# Designing a minibinder against salmolysin

The target was salmolysin from Ruminococcus, possibly a single domain of it: MENADCGYRNEDEHIGRYINHLSKTLRYTTNAMMMKQGEIITGEQCRIIFYIAHRTAHGECVYQRDLEDDFGVKRSSVASILGNLEKSGYIARSVCEEDARIKRITLTEKGLRTSKQMYDNICRLEQYLSNGMTSHEREEFIRLMKLAIENLEKFKEE

The starting design was a 65-residue minibinder: SLTREQIRFIIEFLIDVISGQIEDLEEELERSDDDGSSDEERDQIRRVLAKKQETLAALKAALAQ

Predicted starting complex, target first:
Amino acid sequence: MENADCGYRNEDEHIGRYINHLSKTLRYTTNAMMMKQGEIITGEQCRIIFYIAHRTAHGECVYQRDLEDDFGVKRSSVASILGNLEKSGYIARSVCEEDARIKRITLTEKGLRTSKQMYDNICRLEQYLSNGMTSHEREEFIRLMKLAIENLEKFKEE
Amino acid sequence: SLTREQIRFIIEFLIDVISGQIEDLEEELERSDDDGSSDEERDQIRRVLAKKQETLAALKAALAQ
Repeated sequence: MENADCGYRNEDEHIGRYINHLSKTLRYTTNAMMMKQGEIITGEQCRIIFYIAHRTAHGECVYQRDLEDDFGVKRSSVASILGNLEKSGYIARSVCEEDARIKRITLTEKGLRTSKQMYDNICRLEQYLSNGMTSHEREEFIRLMKLAIENLEKFKEE
Repeated sequence: SLTREQIRFIIEFLIDVISGQIEDLEEELERSDDDGSSDEERDQIRRVLAKKQETLAALKAALAQ
């Protein structure tokens, strides 16, 4: 039988199958980690916490109207999310002395600690991914993944 | 406290997670057209999907600042 087997090679392993399996395993593991971390925090709440953390790290004050303007989130949705975060102790709100309609938003100690814990957990996941690799092997893995991505981008353009 | 770069890393990580969740929900919604799911069940998937898409857009906007 003399047909070209375009999708099959008589080789030990297919790179694409391992990439797909790794991607699914990483997503499953990441989702499990997020569910444990987010017992009190939803994905919507996480976005607001890290928005505040990001702006605060740049030396900026965060106001409730900034969240309404920058996220395109309806005003009633923002108020509900902020209320839940405040009740759970992740943020604090204060009213501007000059204008009571202006509400300043800051992270509490709990909010900062939760952000730090999430960062630490993500770092631990990354370390576990490379467990058993030398530094050189890890660098080569990253390089080869980038090369494969570039090859697929070129295929897509054709 | 976390540095600017650590926070950016977290935001990028969350973008990847939520993008994957969106893909999973889009696949679930596609299957629900054919598997006998009720209109109410499909509408629930759409509501969850819409919220995650909002979250994704907000995280990307935060990263651009």

The site lay on the target's helices and combined nonpolar and aromatic side chains, including Met34, Phe50, Tyr51, Tyr119, Ile122 and Leu125, with charged ones such as Arg27, Glu44 and Arg47. The binder met it with two helices, the first supplying most of the contacts.

All structures and outcomes here are model predictions, untested by experiment. Each variant was made from the best design so far and compared with it, and its changes were kept only if the prediction improved.

## Phe13→Met + Ala58→Asn

Phe13, in the binder's first helix, rested against target Thr30, Met33, Ile122 and Leu125. Ala58, in the second, touched target Arg47 and Phe71. The pair of changes was predicted to destabilize the complex, and no reliable pose emerged. Losing the ring or crowding the alanine's position could each explain this.

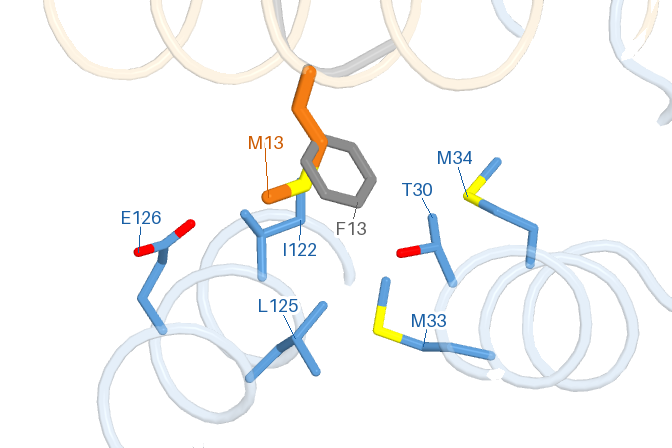
Phe13→Met near target Thr30, Met33, Ile122 and Leu125, overlaid on the earlier pose, with the old side chain gray, the new one orange and target residues blue. Here and below, any dashes link polar atoms that lie close in one sampled model; the text goes by what most predictions agree on, which may be fewer bonds.

## Gln6→Glu

Gln6, in the first helix, lay against target Tyr119. Predicted binding was reduced, and the binder's placement became uncertain. Glutamate has nearly the shape of glutamine, so the added charge or the lost amide was probably responsible.

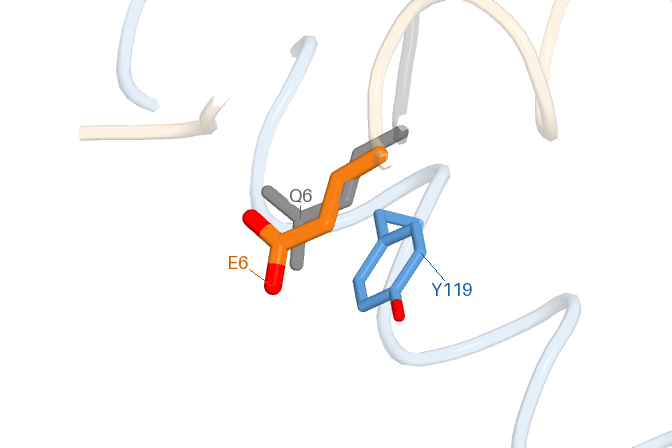
Gln6→Glu beside target Tyr119.

## Ile7→Ala + Phe13→Asp + Gln21→Arg

Along the first helix, Ile7 contacted target Ala53 and His54, Phe13 covered the patch around target Ile122, and Gln21 hydrogen-bonded to target Asn31. The modelled interaction got weaker, with no dependable pose. Burying aspartate among nonpolar groups is usually costly, although either other change may have contributed.

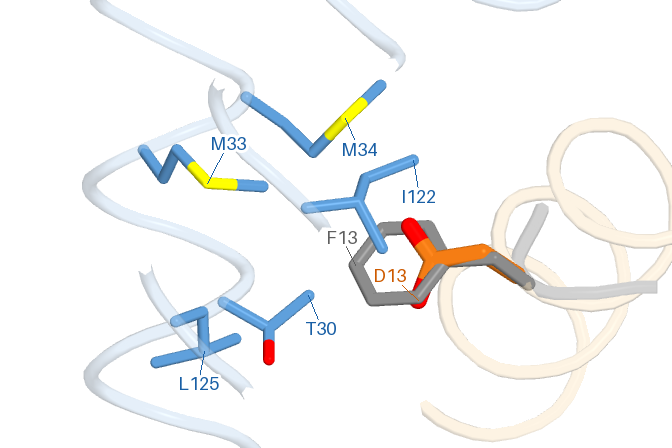
Phe13→Asp overlaid on the earlier pose, near target Thr30, Met33, Ile122 and Leu125.

## Leu2→Asp + Glu23→Pro

Leu2, in the binder's opening loop, touched target Ser115, Lys116 and Tyr119, while Glu23 formed a salt bridge with target Arg27. This variant was predicted to bind more weakly and could not be placed with confidence. Aspartate may have spoiled the nonpolar packing, and proline both removes a charge and tends to disrupt a helix.

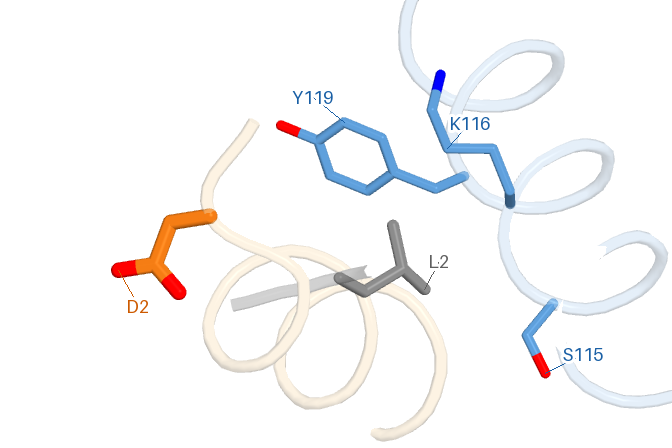
Leu2→Asp overlaid on the earlier pose, near target Ser115, Lys116 and Tyr119.

## Leu14→Val

From the first helix, Leu14 reached target Met34 and Phe50. Predicted binding was essentially unchanged, so leucine stayed. Valine kept the contact with Met34 but fell short of Phe50, suggesting that this reach mattered little.

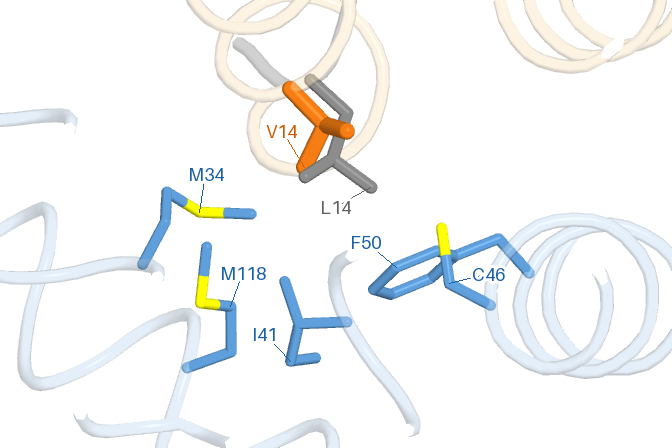
Leu14→Val with target Met34 and Phe50.

## Phe13→Ser + Ala58→Ser

Phe13 lay among target Thr30, Met33, Ile122 and Leu125, and Ala58 against target Arg47 and Phe71. The two serines were expected to reduce affinity, and the pose was unreliable. Serine would leave much of the ring's space empty, but its effect at position 58 could not be separated out.

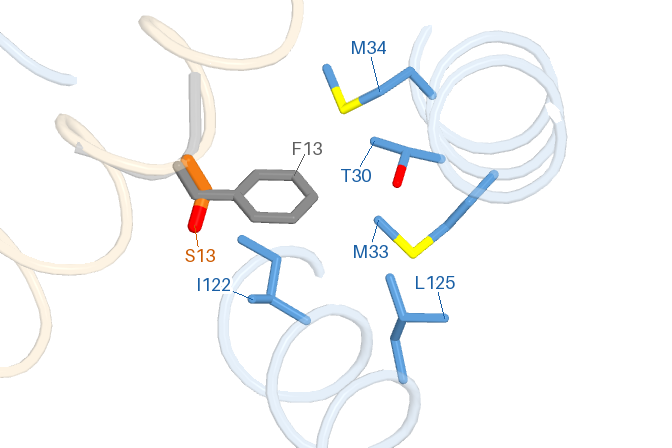
Phe13→Ser overlaid on the earlier pose, near target Thr30, Met33, Ile122 and Leu125.

## Ile10→His

Ile10, in the first helix, nestled among target Phe50, Tyr119 and Ile122. Histidine was predicted to destabilize the complex, leaving no trustworthy pose. A flat, polar ring probably suited this hydrophobic hollow less well than a branched aliphatic group.

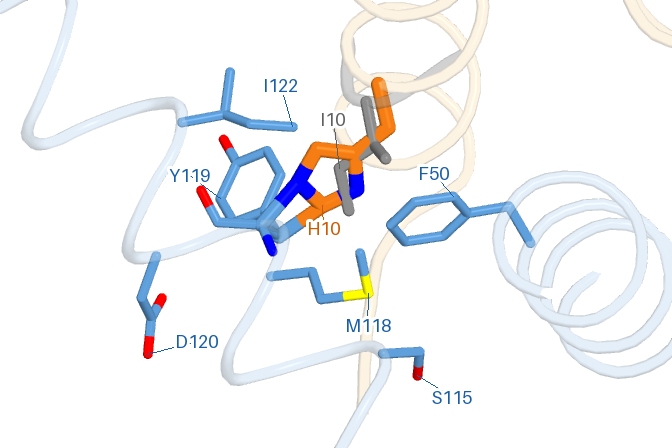
Ile10→His among target Phe50, Tyr119 and Ile122.

## Leu59→Tyr

Leu59, in the second helix, only grazed target Arg47. The modelled interaction stayed about as strong, and the change was not kept. Tyr59 lay against Arg47 and binder Thr55 gained a hydrogen bond to it, while binder Ala58 lost contact with it. Binder Glu54 was also no longer near target Glu44. These shifts may have balanced out.

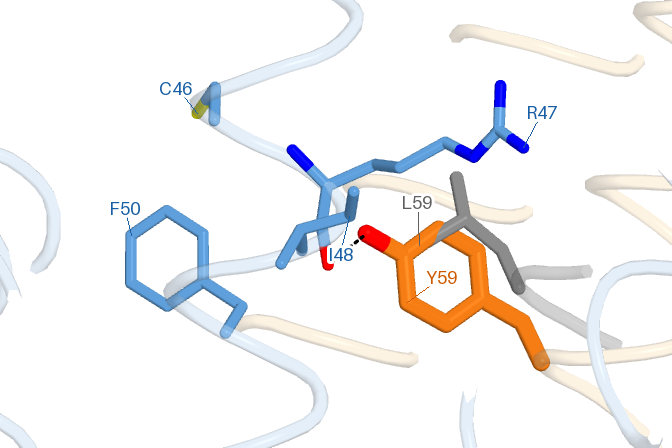
Leu59→Tyr near target Cys46, Arg47 and Phe50.

## Glu54→Gln + Leu59→Ile

In the binder's second helix, Glu54 sat near the like charge of target Glu44, and Leu59 brushed target Arg47. Predicted binding fell, and the pose was uncertain. Removing a repulsion would ordinarily help, so the earlier contacts did not explain the result.

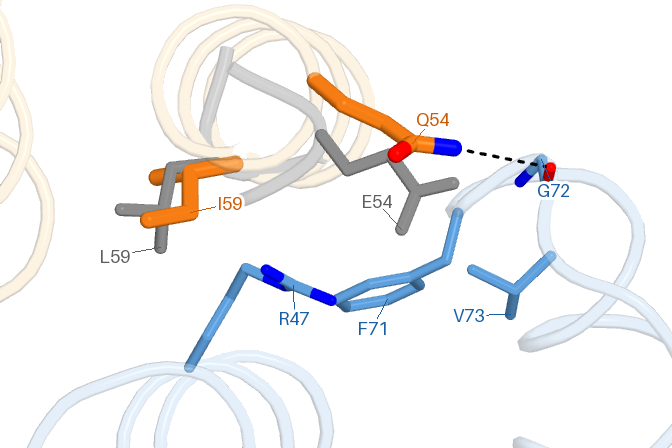
Glu54→Gln + Leu59→Ile near target Arg47, Phe71 and Val73.

## Gln6→Leu + Ile7→Val

Gln6 touched target Tyr119, and its neighbor Ile7 touched target Ala53 and His54. The variant was predicted to bind more weakly, without a convincing pose. Either the missing amide or the shorter reach of valine could have been at fault.

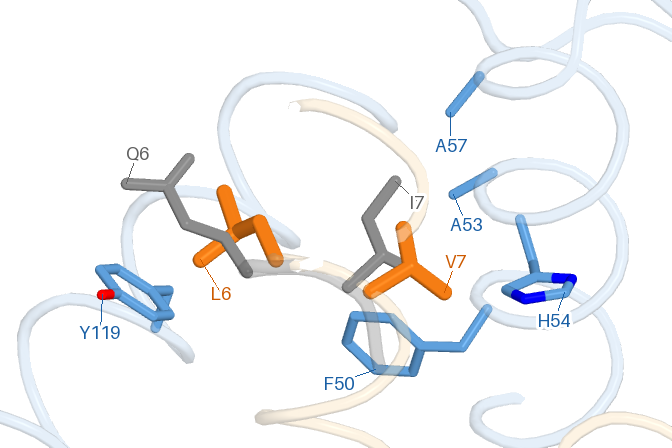
Gln6→Leu + Ile7→Val overlaid on the earlier pose, near target Ala53, His54 and Tyr119.

## Gln6→His

This change replaced the glutamine beside target Tyr119 with a ring. It was expected to reduce affinity, and the binder's position was again unresolved. Together with the glutamate and leucine variants, this suggested a preference for a flexible, neutral amide, though one packing contact hardly explained such selectivity.

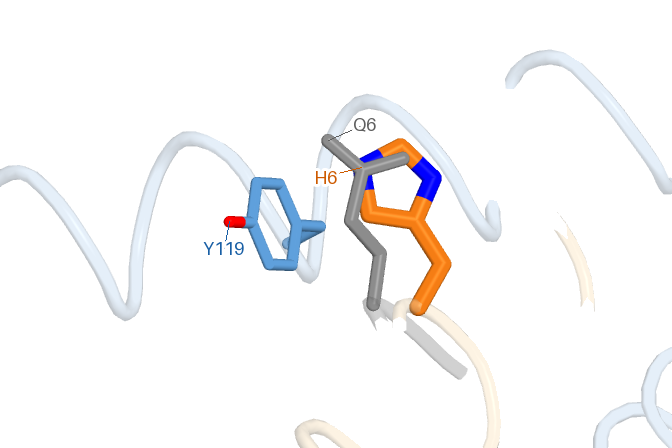
Gln6→His overlaid on the earlier pose, beside target Tyr119.

## Asp24→Gln

Asp24, in the binder's first helix, formed a salt bridge with target Arg27. With glutamine the modelled interaction weakened, and no reliable pose was found. A neutral amide can hydrogen-bond to arginine but cannot offset its charge, which probably accounted for the loss.

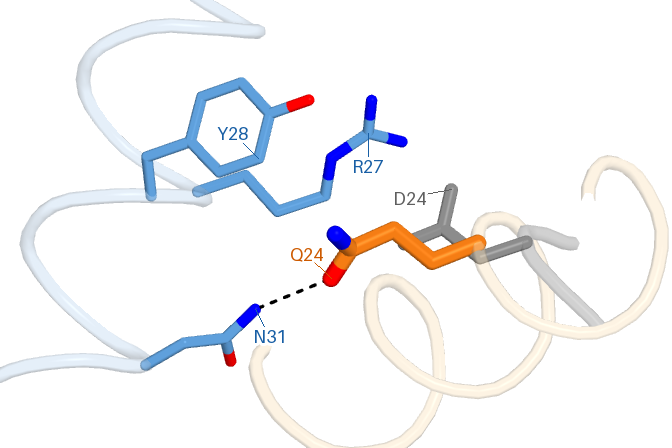
Asp24→Gln near target Arg27, Tyr28 and Asn31.

## Thr55→Asp

Thr55, in the binder's second helix, leaned on target Arg47. Aspartate was predicted to stabilize the complex, and this variant became the best design so far. Asp55 touched target Gly43 and lay near the like charge of target Glu44. Those contacts did not readily explain the gain, although attraction to nearby Arg47 may have helped.

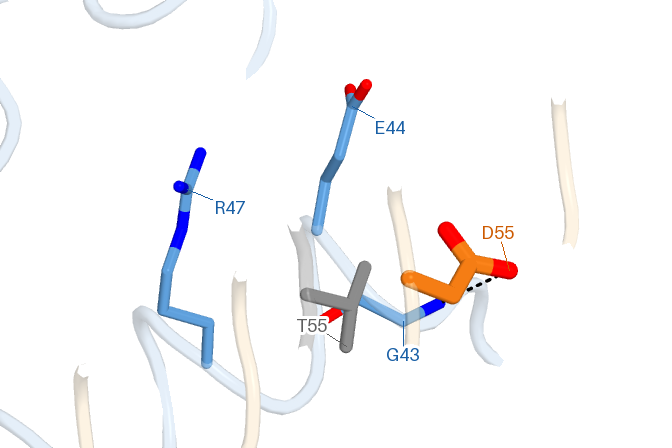
Thr55→Asp near target Gly43, Glu44 and Arg47.

## Leu2→Phe + Ala62→Thr

Leu2 rested on target Ser115, Lys116 and Tyr119. Ala62, in the second helix, had no consistent partner in the Asp55 design. Predicted binding was reduced.

The binder shifted, with Phe2 touching target Phe50, Ala53, Ser115 and Tyr119 and making a backbone hydrogen bond to target His54. Thr62 hydrogen-bonded to target Arg47, and Asp55 to the backbone of target Glu44. However, binder Arg4, Ile7 and Leu14 lost target His58, Ala53 and Met34, respectively. The new contacts apparently did not repay the disturbed packing.

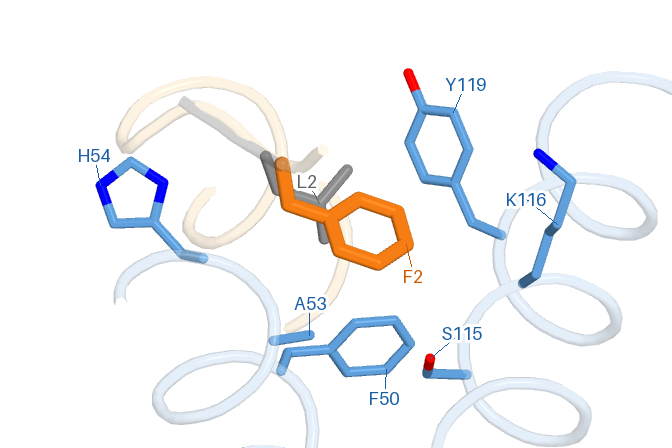
Leu2→Phe near target Phe50, Ala53, Ser115 and Tyr119, with the old binder overlaid on the new pose.

## Val17→His + Ala62→Ile

Val17, in the first helix, made only glancing contact with target Thr30 and Asn31, and Ala62 lacked a steady partner. This variant was predicted to bind much more tightly, and both changes were carried forward.

His17 lay against target Arg27 and Thr30 and hydrogen-bonded to Asn31, while Ile62 settled onto target Tyr51 and His54. Binder Asp55 was no longer near target Glu44, although binder Leu14 lost target Met34 and Glu23 lost its salt bridge to target Arg27. Both larger side chains plausibly filled underused space, with a polar ring meeting polar groups and an aliphatic chain meeting aromatic ones. Their shares of the gain were unknown.

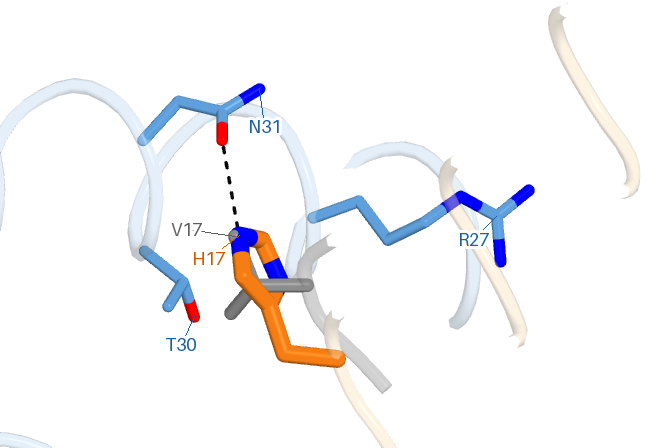
Val17→His with target Arg27, Thr30 and Asn31.

## Phe9→Tyr + Phe13→Leu + Glu27→Phe

In the binder's first helix, Phe9 touched target Tyr119 and Ile122, Phe13 covered target Thr30, Met33, Met34, Ile122 and Leu125, and Glu27 formed a salt bridge with target Lys24. The modelled interaction became far weaker, with no dependable pose. The added hydroxyl, the lost ring at position 13 and the broken salt bridge were all possible causes.

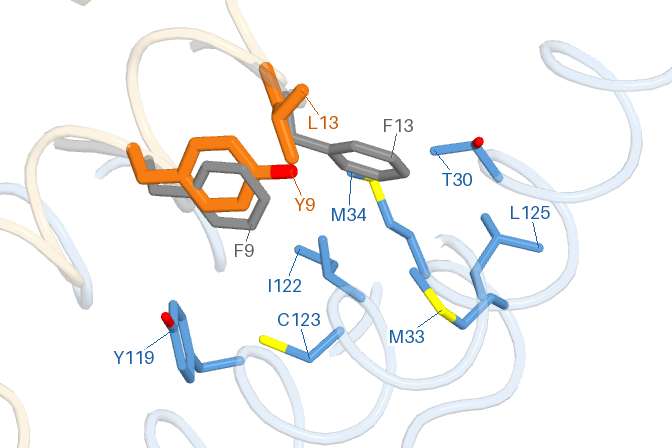
Phe9→Tyr + Phe13→Leu near target Thr30, Met33, Tyr119, Ile122 and Leu125.

## Ile62→Lys

Ile62 lay against target Tyr51 and His54. Lysine was expected to reduce affinity sharply. It kept Tyr51 and formed a salt bridge with target Asp70, but lost His54 and approached the positive charge of target Arg55. Elsewhere, binder Lys51 met target Glu44, and binder Ile11 lost target Phe50. Nonpolar packing at position 62 seemed more valuable than a salt bridge accompanied by repulsion.

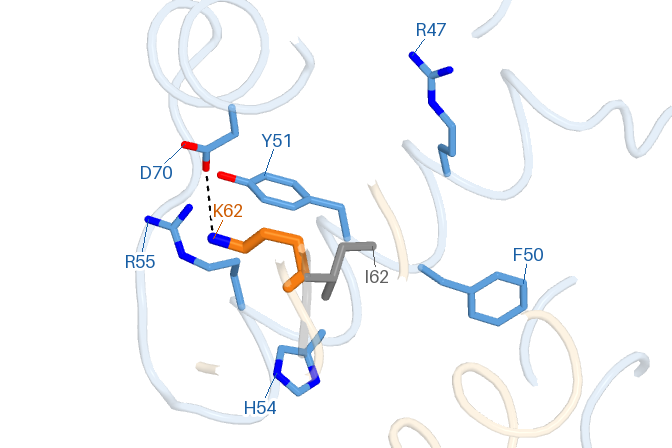
Ile62→Lys near target Tyr51, His54, Arg55 and Asp70.

## Ile11→Met + Leu14→Gln

Ile11 and Leu14, a turn apart on the first helix, both touched target Phe50. Changing them was predicted to destabilize the complex. Met11 contacted target His54 instead, and Gln14 target Met118. Binder Glu23 regained its salt bridge, but Gln21 lost its hydrogen bond to target Asn31, the second helix lost contacts with target Gly43 and Arg47, and binder Lys51 approached positive target Arg47 and Lys74. Since valine had been tolerated at position 14, added polarity there or the loss of both Phe50 contacts may have mattered.

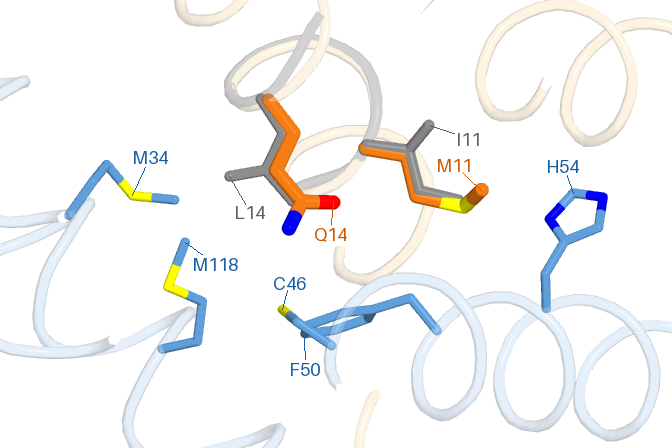
Ile11→Met + Leu14→Gln near target Phe50, His54 and Met118.

## Ile10→Val + Glu54→Ala + Leu59→Phe

Ile10 sat among target Phe50, Met118, Tyr119 and Ile122. Binder Glu54 touched target Val73 and made a backbone hydrogen bond to target Arg47, which Leu59 now also contacted. Predicted binding improved, and all three changes were kept.

Val10 retained its partners except Met118, Ala54 preserved the backbone bond, and Phe59 reached target Cys46 as well as Arg47. Binder Phe13 lost target Met33, and Leu14 lost target Phe50. The ring at position 59 may have added useful packing, but tyrosine there had been neutral on its own, so no single change could be credited.

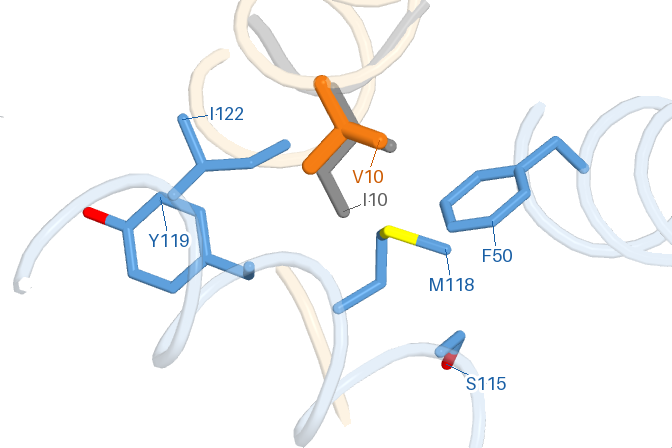
Ile10→Val among target Phe50, Met118, Tyr119 and Ile122.

## What the target wants from a binder

The best design overall carried Ile10→Val + Val17→His + Glu54→Ala + Thr55→Asp + Leu59→Phe + Ala62→Ile. It was predicted to bind far more tightly than the starting design, with a confidently modelled interface.

Its sequence was: SLTREQIRFVIEFLIDHISGQIEDLEEELERSDDDGSSDEERDQIRRVLAKKQADLAAFKAILAQ

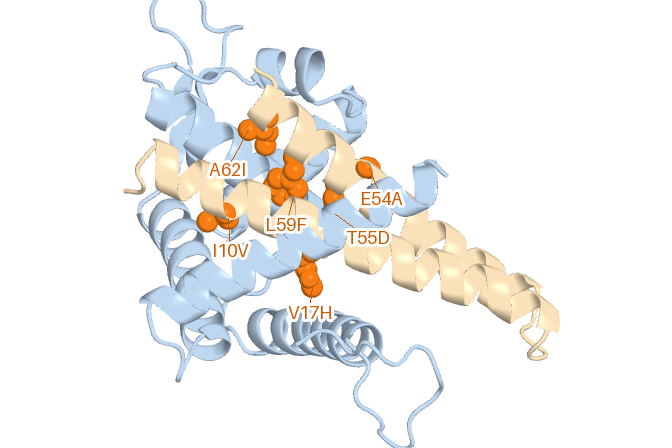
The whole final complex, with the target pale blue, the binder pale orange and side chains that differ from the start as orange spheres.

On the binder's first helix, the predictions favored a hydrophobic face of Ile7, Phe9, Val10, Ile11 and Phe13 against the target surface around Phe50, His54, Tyr119, Ile122 and Leu125. Position 10 suited a branched aliphatic residue, and position 14 tolerated leucine or valine. Every variant lacking Phe13 fared worse, though each also carried other changes. Leu2 and Gln6 were best left beside target Tyr119. Farther along, the favored residues were polar, with His17 and Gln21 hydrogen-bonding to target Asn31 and Asp24 pairing with target Arg27.

On the second helix, the predictions favored Asp55, which in the final design formed a salt bridge with target Arg47, and nonpolar Ile62 against target Tyr51, His54 and Phe71. Small Ala54 and Ala58 and aromatic Phe59 completed the surface around Arg47, with less direct evidence for each.

The clearest things to avoid, according to the predictions, were a polar ring at binder position 10, replacement of Gln6, loss of the negative charge at position 24, and a positive charge at position 62.